Mutating a nanobody against TnpV

The target was the TnpV protein of Collinsella intestinalis, possibly a single domain of it: MAKFVTSRPFSGVRQIKFEQLLETNPEWVAQVSERELEDYLYALEKRYQDRCHQLVEENWEKVLAADPTVQGTATAITVGETISARAREIAMSELLEA

The starting nanobody, numbered sequentially along its chain, was: QVQLVESGGGSVQAGGSLRLSCAASGVISSLLLMGWFRQAPGKQREFVAAILLRKGTTYYADSVKGRFTITRDNAKNTMYLQMDSLKPEDTAVYYCNAISGRIDSRAALYWGQGTQVTVSS

All structures were computed rather than measured, as was each verdict on whether binding rose, fell or held steady.

1. The first step made L52P, Y59M and I99V in the nanobody. In CDR2, L52 had touched target E61 and Y59 target L64 and A65, while I99 in CDR3 lay against target W60 and Q71. The variant underperformed severely in silico and was discarded. The nanobody shifted, M59 moved to target W60, Q71 and A76, and binder K55 lost its salt bridge to target E61. Proline may have distorted CDR2, though its effect was not isolated.

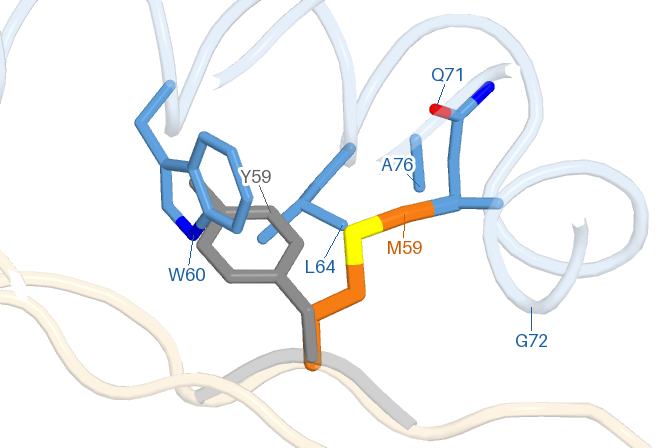
Y59M near target W60, L64, Q71 and A76, with the old binder laid onto the new pose (old side chain gray, new orange, target blue). These views use one predicted model apiece and draw its polar contacts as dashes; only those that persist from model to model count as bonds in the text.

2. L33S replaced a CDR1 leucine that rested against target W60, L64 and Q71. The mutation was expected to enhance affinity and entered the working design. Serine hydrogen-bonded to W60 and Q71, and a backbone bond to Q71 now came from binder position 33 instead of M34. A small hydroxyl group probably suited the indole and amide of these target residues better than a hydrocarbon did.

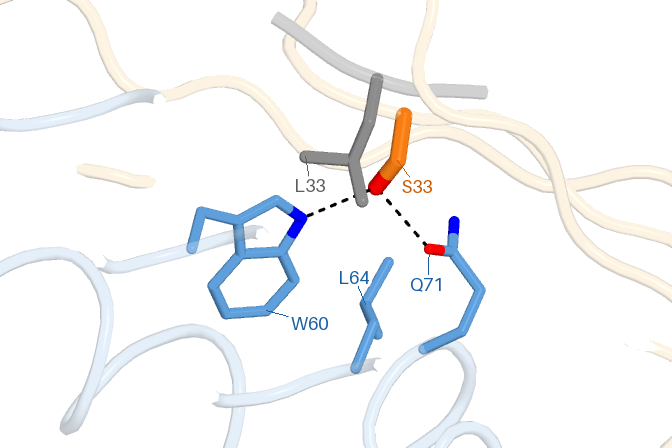
L33S beside target W60, L64 and Q71.

3. S33L, R54K and I103V came next. Alongside the bonds from S33, R54 had formed a salt bridge with target E57, and I103 had contacted target Q49, C52 and R88. Predicted affinity fell, so none was kept. L33 made no hydrogen bonds, K54 scarcely reached E57, and V103 lost Q49. Any of these losses could have contributed.

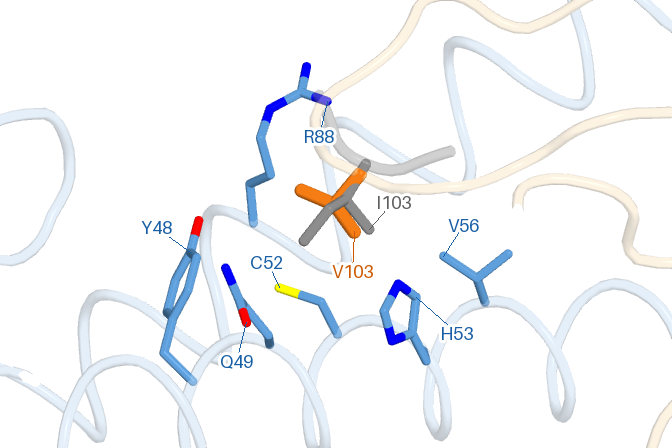
I103V among target Q49, C52, H53 and R88.

4. G35F, Y59W and I103L altered a CDR1 glycine grazing target Q71, the tyrosine covering target L64, A65 and P68, and the isoleucine at target Q49 and C52. The combination was expected to reduce affinity greatly and was dropped. No reliable pose emerged, so contacts could not explain the result, although crowding by the larger rings was plausible.

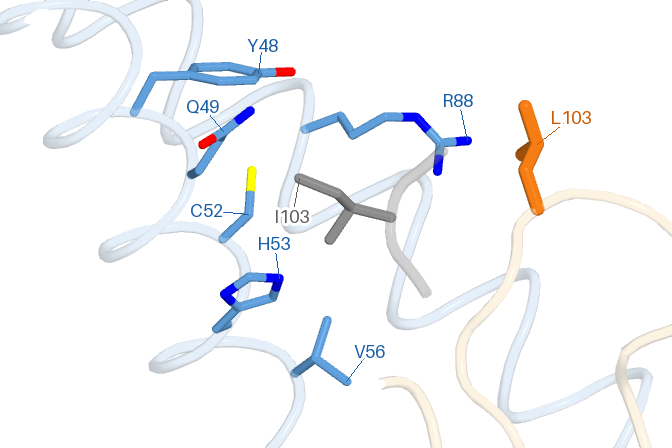
I103L near target Q49, C52 and R88, with the variant laid onto the earlier design's pose.

5. N97L changed a CDR3 asparagine that hydrogen-bonded to both the backbone and side chain of target Q71. This mutation alone underperformed by a wide margin in silico, and asparagine stayed. Leucine still touched Q71 but made neither bond, and binder S33 lost its backbone bond there too. Since the two side chains are similar in size, the amide was probably what mattered.

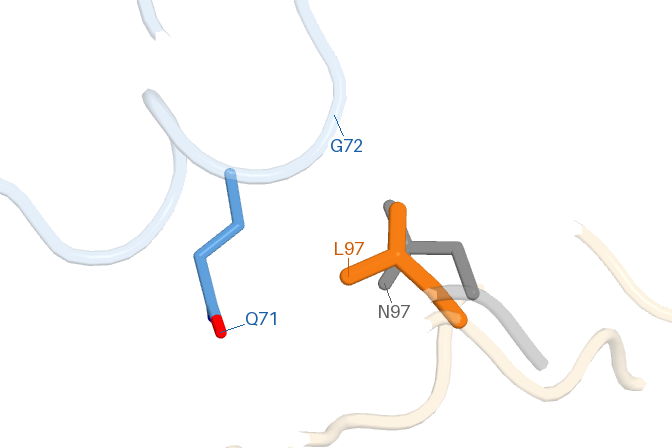
N97L beside target Q71 and G72.

6. Y59E was combined with R106G and A107G. Y59 had covered target L64, A65 and P68; in CDR3, R106 had brushed target E81, and A107 had met target I77, G80 and E81. A large reduction in affinity was predicted, and the working design stood. E59 retained only P68, and both glycines made scant contact. Lost packing, a looser loop or added negative charge near target glutamates might have been responsible.

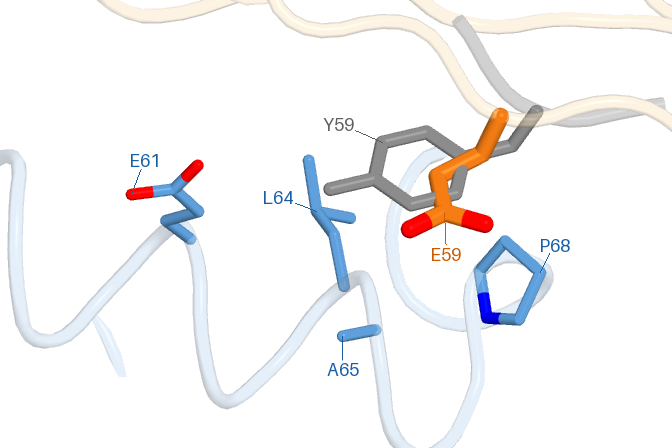
Y59E near target E61, L64, A65 and P68.

7. This step introduced L52Y, R54T and L109D. L52 had lain against target E61 and L64, R54 had paired with target E57, and L109 in CDR3 had touched target T73 and I77. In silico the variant underperformed heavily and was set aside. Y52 gained a hydrogen bond to the E57 backbone, but the salt bridge vanished and D109 placed a charge against nonpolar I77, costs that probably outweighed the gain.

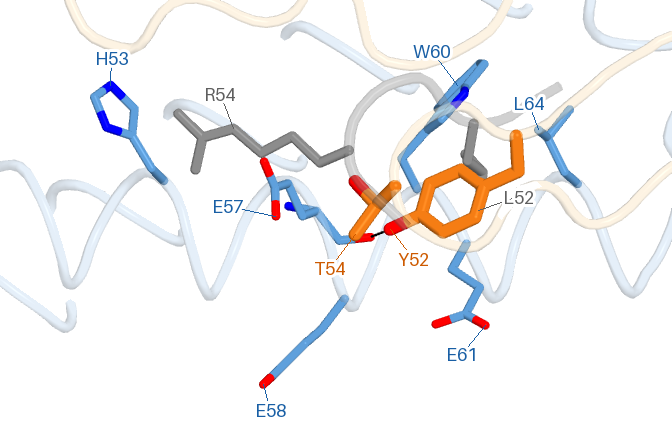
L52Y and R54T near target E57, W60, E61 and L64.

8. T57Y, I99Y and L109F added aromatic rings. T57 in CDR2 had hydrogen-bonded to target E61, I99 had contacted target W60, Q71 and A76, and L109 had met target T73 and I77. The set was expected to reduce affinity and was not retained. Y57 lost the hydrogen bond, Y99 kept only W60, and F109 reached Q71, A76 and I77. Binder S33 lost its backbone bond, suggesting that bulk disturbed the fit around Q71.

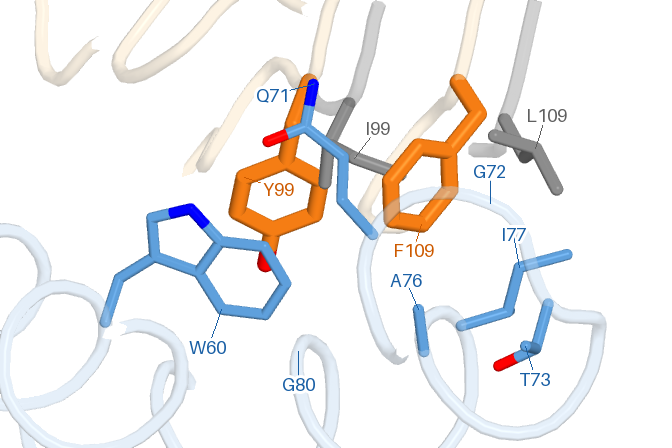
L109F and I99Y around target W60, Q71, A76 and I77.

9. G101F, R102D and A107W all fell in CDR3. G101 had skimmed target V56 and S84, R102 had skimmed S84, and A107 had sat against target I77, G80 and E81. The variant outperformed the working design in silico and replaced it. F101 lay on target H53, V56 and S84, while D102 made little contact. W107 kept the alanine's partners, added target V56, W60 and I83, and hydrogen-bonded to S84 and the G80 backbone. The rings probably filled unused space along the helices, though no mutation could be credited alone.

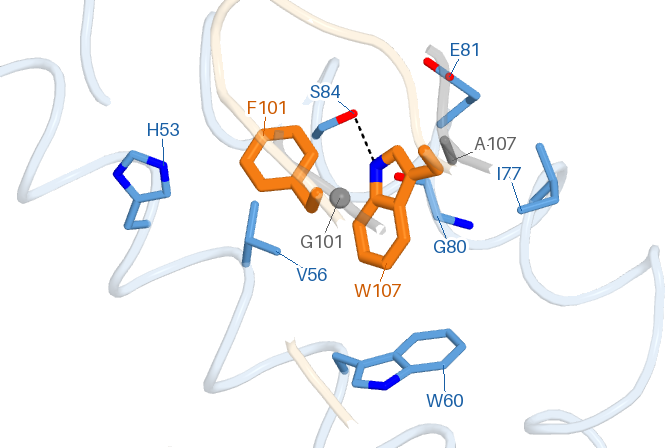
A107W and G101F against target H53, V56, W60, G80 and S84.

10. L32F, S33V and R106P followed. L32 in CDR1 had touched target W60, S33 had bonded to target W60 and Q71, and R106 had hardly reached target E81. Affinity was expected to drop, and the mutations were rejected. F32 and P106 made much the same contacts as their predecessors, whereas V33 lost the serine's hydrogen bonds, the likeliest cause.

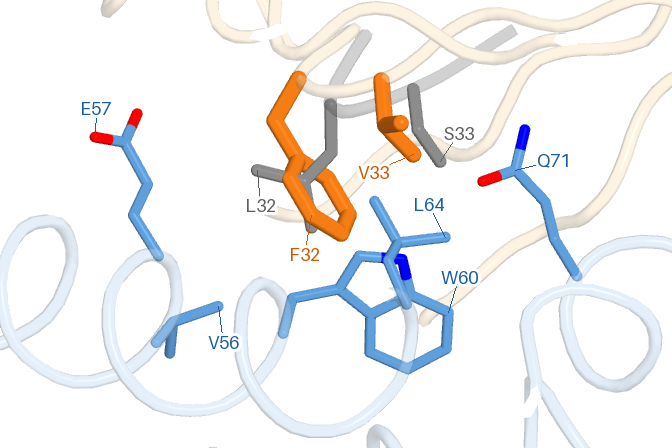
S33V and L32F near target W60, L64 and Q71.

11. L32T, I99Q and L109F changed two residues resting on target W60 and, at 109, one now only loosely near target Q71 to T73 and I77. The variant fell far short in silico and was abandoned. T32 and Q99 still met W60 and F109 met I77, but binder S33 and N97 each lost a bond to Q71. That indirect disruption may have explained the decline.

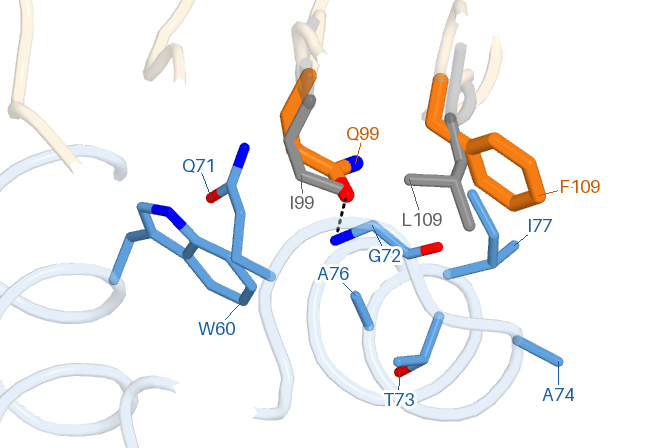
L109F and I99Q near target W60, Q71, G72 and I77.

12. S33H was joined by T57M and Y59N. S33 had bonded to target W60 and Q71, T57 by now only grazed target E61, and Y59 had covered target L64, A65 and P68. These mutations were expected to reduce affinity sharply and were left out. H33 kept the side-chain bonds and M57 met E61, but the backbone bond at 33 disappeared, binder N97 lost a bond to Q71, and N59 barely reached its partners. Crowding at 33 and lost packing at 59 were plausible causes.

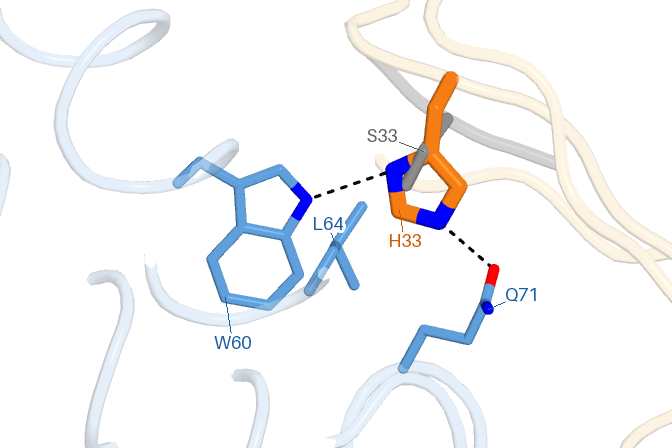
S33H beside target W60, L64 and Q71.

13. G35D, N97S and D102Y were made together. G35 had brushed target Q71, N97 had hydrogen-bonded to it, and D102 had lain at the edge of target H53. The variant underperformed in silico and was not adopted. D35 gained a hydrogen bond to Q71, S97 made only a backbone bond there, and Y102 remained peripheral. The new bonds apparently did not replace those of asparagine.

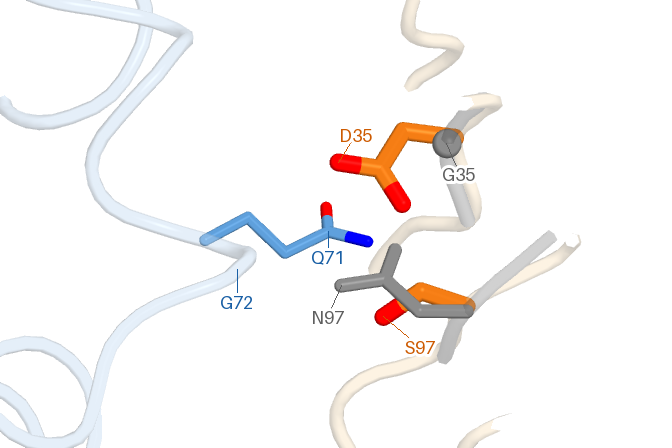
N97S and G35D beside target Q71 and G72.

14. I103L, R106G and L109I revisited CDR3. I103 had contacted target Q49, C52, H53 and R88, whereas R106 had only skimmed target E81, and L109 target Q71 to T73 and I77. The combination was expected to enhance affinity and became the working design. L103 packed against Q49, C52 and H53 with a backbone hydrogen bond to R88, G106 had no stable contact, and I109 settled onto G72 and I77. Binder I99 also regained Q71. Better-matched aliphatic shapes may have helped.

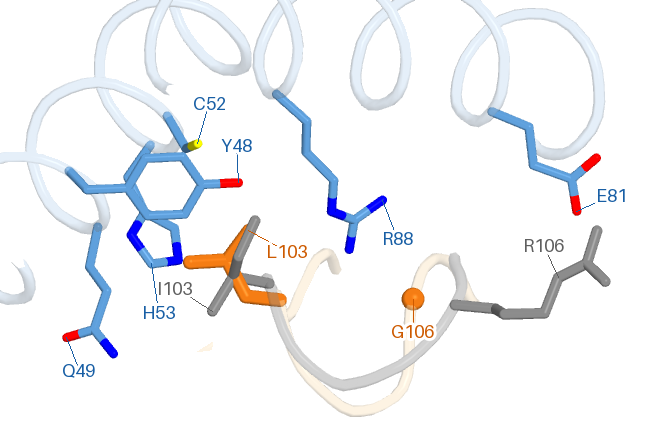
I103L and R106G near target Q49, C52, H53, E81 and R88.

15. S33L, this time alone, replaced the serine bonded to target W60 and Q71. It underperformed in silico, so serine remained. Leucine touched target W60, L64 and Q71 without hydrogen bonding, and binder N97 lost its bond to the Q71 backbone. New CDR2 bonds to target E57 and E61 evidently did not compensate, in agreement with step 2.

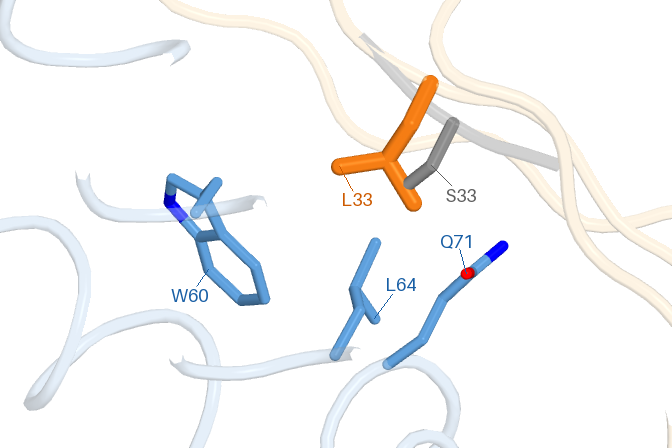
S33L beside target W60, L64 and Q71.

16. R54N, K55Y and I109L changed the residues forming salt bridges with target E57 and E61, and the isoleucine on target G72 and I77. Predicted affinity was essentially unchanged, and the working design was kept. N54 hydrogen-bonded to E57, Y55 lay against E61, and L109 sat more loosely. Neutral contacts could apparently substitute for these salt bridges.

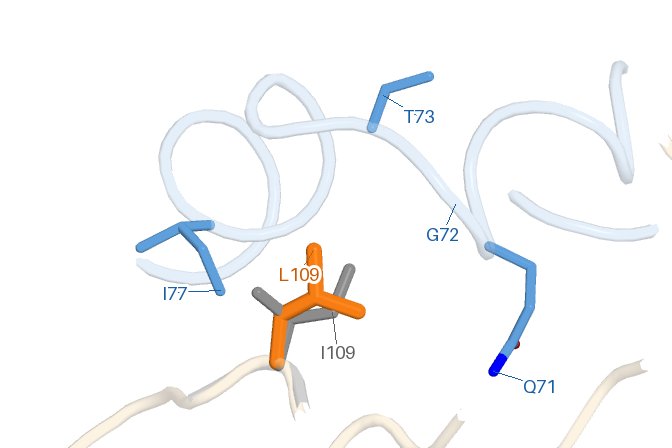
I109L near target Q71, G72, T73 and I77.

17. R54K accompanied F101L and W107L. R54 had paired with target E57, F101 had covered target H53, V56 and S84, and W107 had stretched from target V56 and W60 to G80 and S84. The mutations were expected to reduce affinity and were discarded. K54 preserved the salt bridge, but L101 kept only V56, and L107 touched target W60, A76 and G80 without hydrogen bonds. Losing the rings was the probable cost.

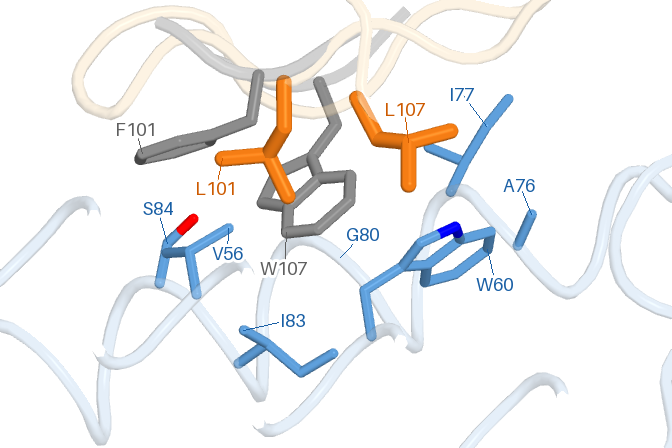
W107L and F101L near target V56, W60, A76, G80 and S84.

The best design came from step 14. It carried L33S, G101F, R102D, I103L, R106G, A107W and L109I, had a confidently predicted interface, and far outperformed the start in silico: QVQLVESGGGSVQAGGSLRLSCAASGVISSLLSMGWFRQAPGKQREFVAAILLRKGTTYYADSVKGRFTITRDNAKNTMYLQMDSLKPEDTAVYYCNAISFDLDSGWAIYWGQGTQVTVSS

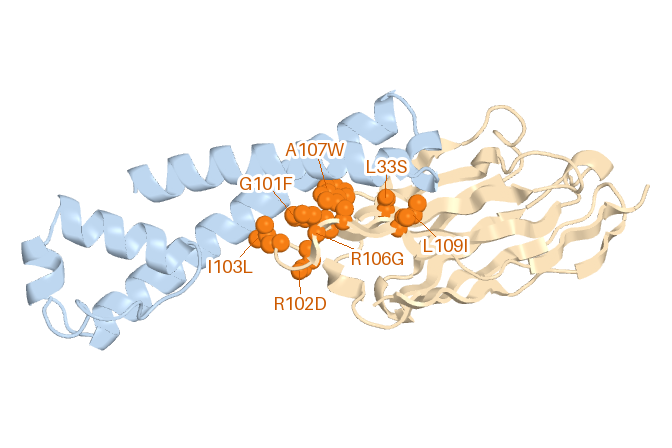
The final complex, with the target pale blue, the binder pale orange and side chains that differ from the start as orange spheres.

The predictions favored a binder that met target Q71 and W60 with compact hydrogen-bonding side chains. Binder S33 and N97 had the strongest support, since each outperformed leucine in a single mutation. Evidence from combined mutations favored aromatic rings at binder 101 and 107, against the helical surface around target V56, G80 and S84, and tyrosine at 59, over target L64, A65 and P68. Aliphatic residues at binder 52, 99, 103 and 109 completed the packing, while the charges at 54 and 55 appeared replaceable if contact with target E57 and E61 survived. The predictions disfavored nonpolar residues at binder 33 and 97 and, less certainly, extra bulk around target Q71, a charge against target I77, and smaller side chains in place of the rings at binder 59, 101 and 107.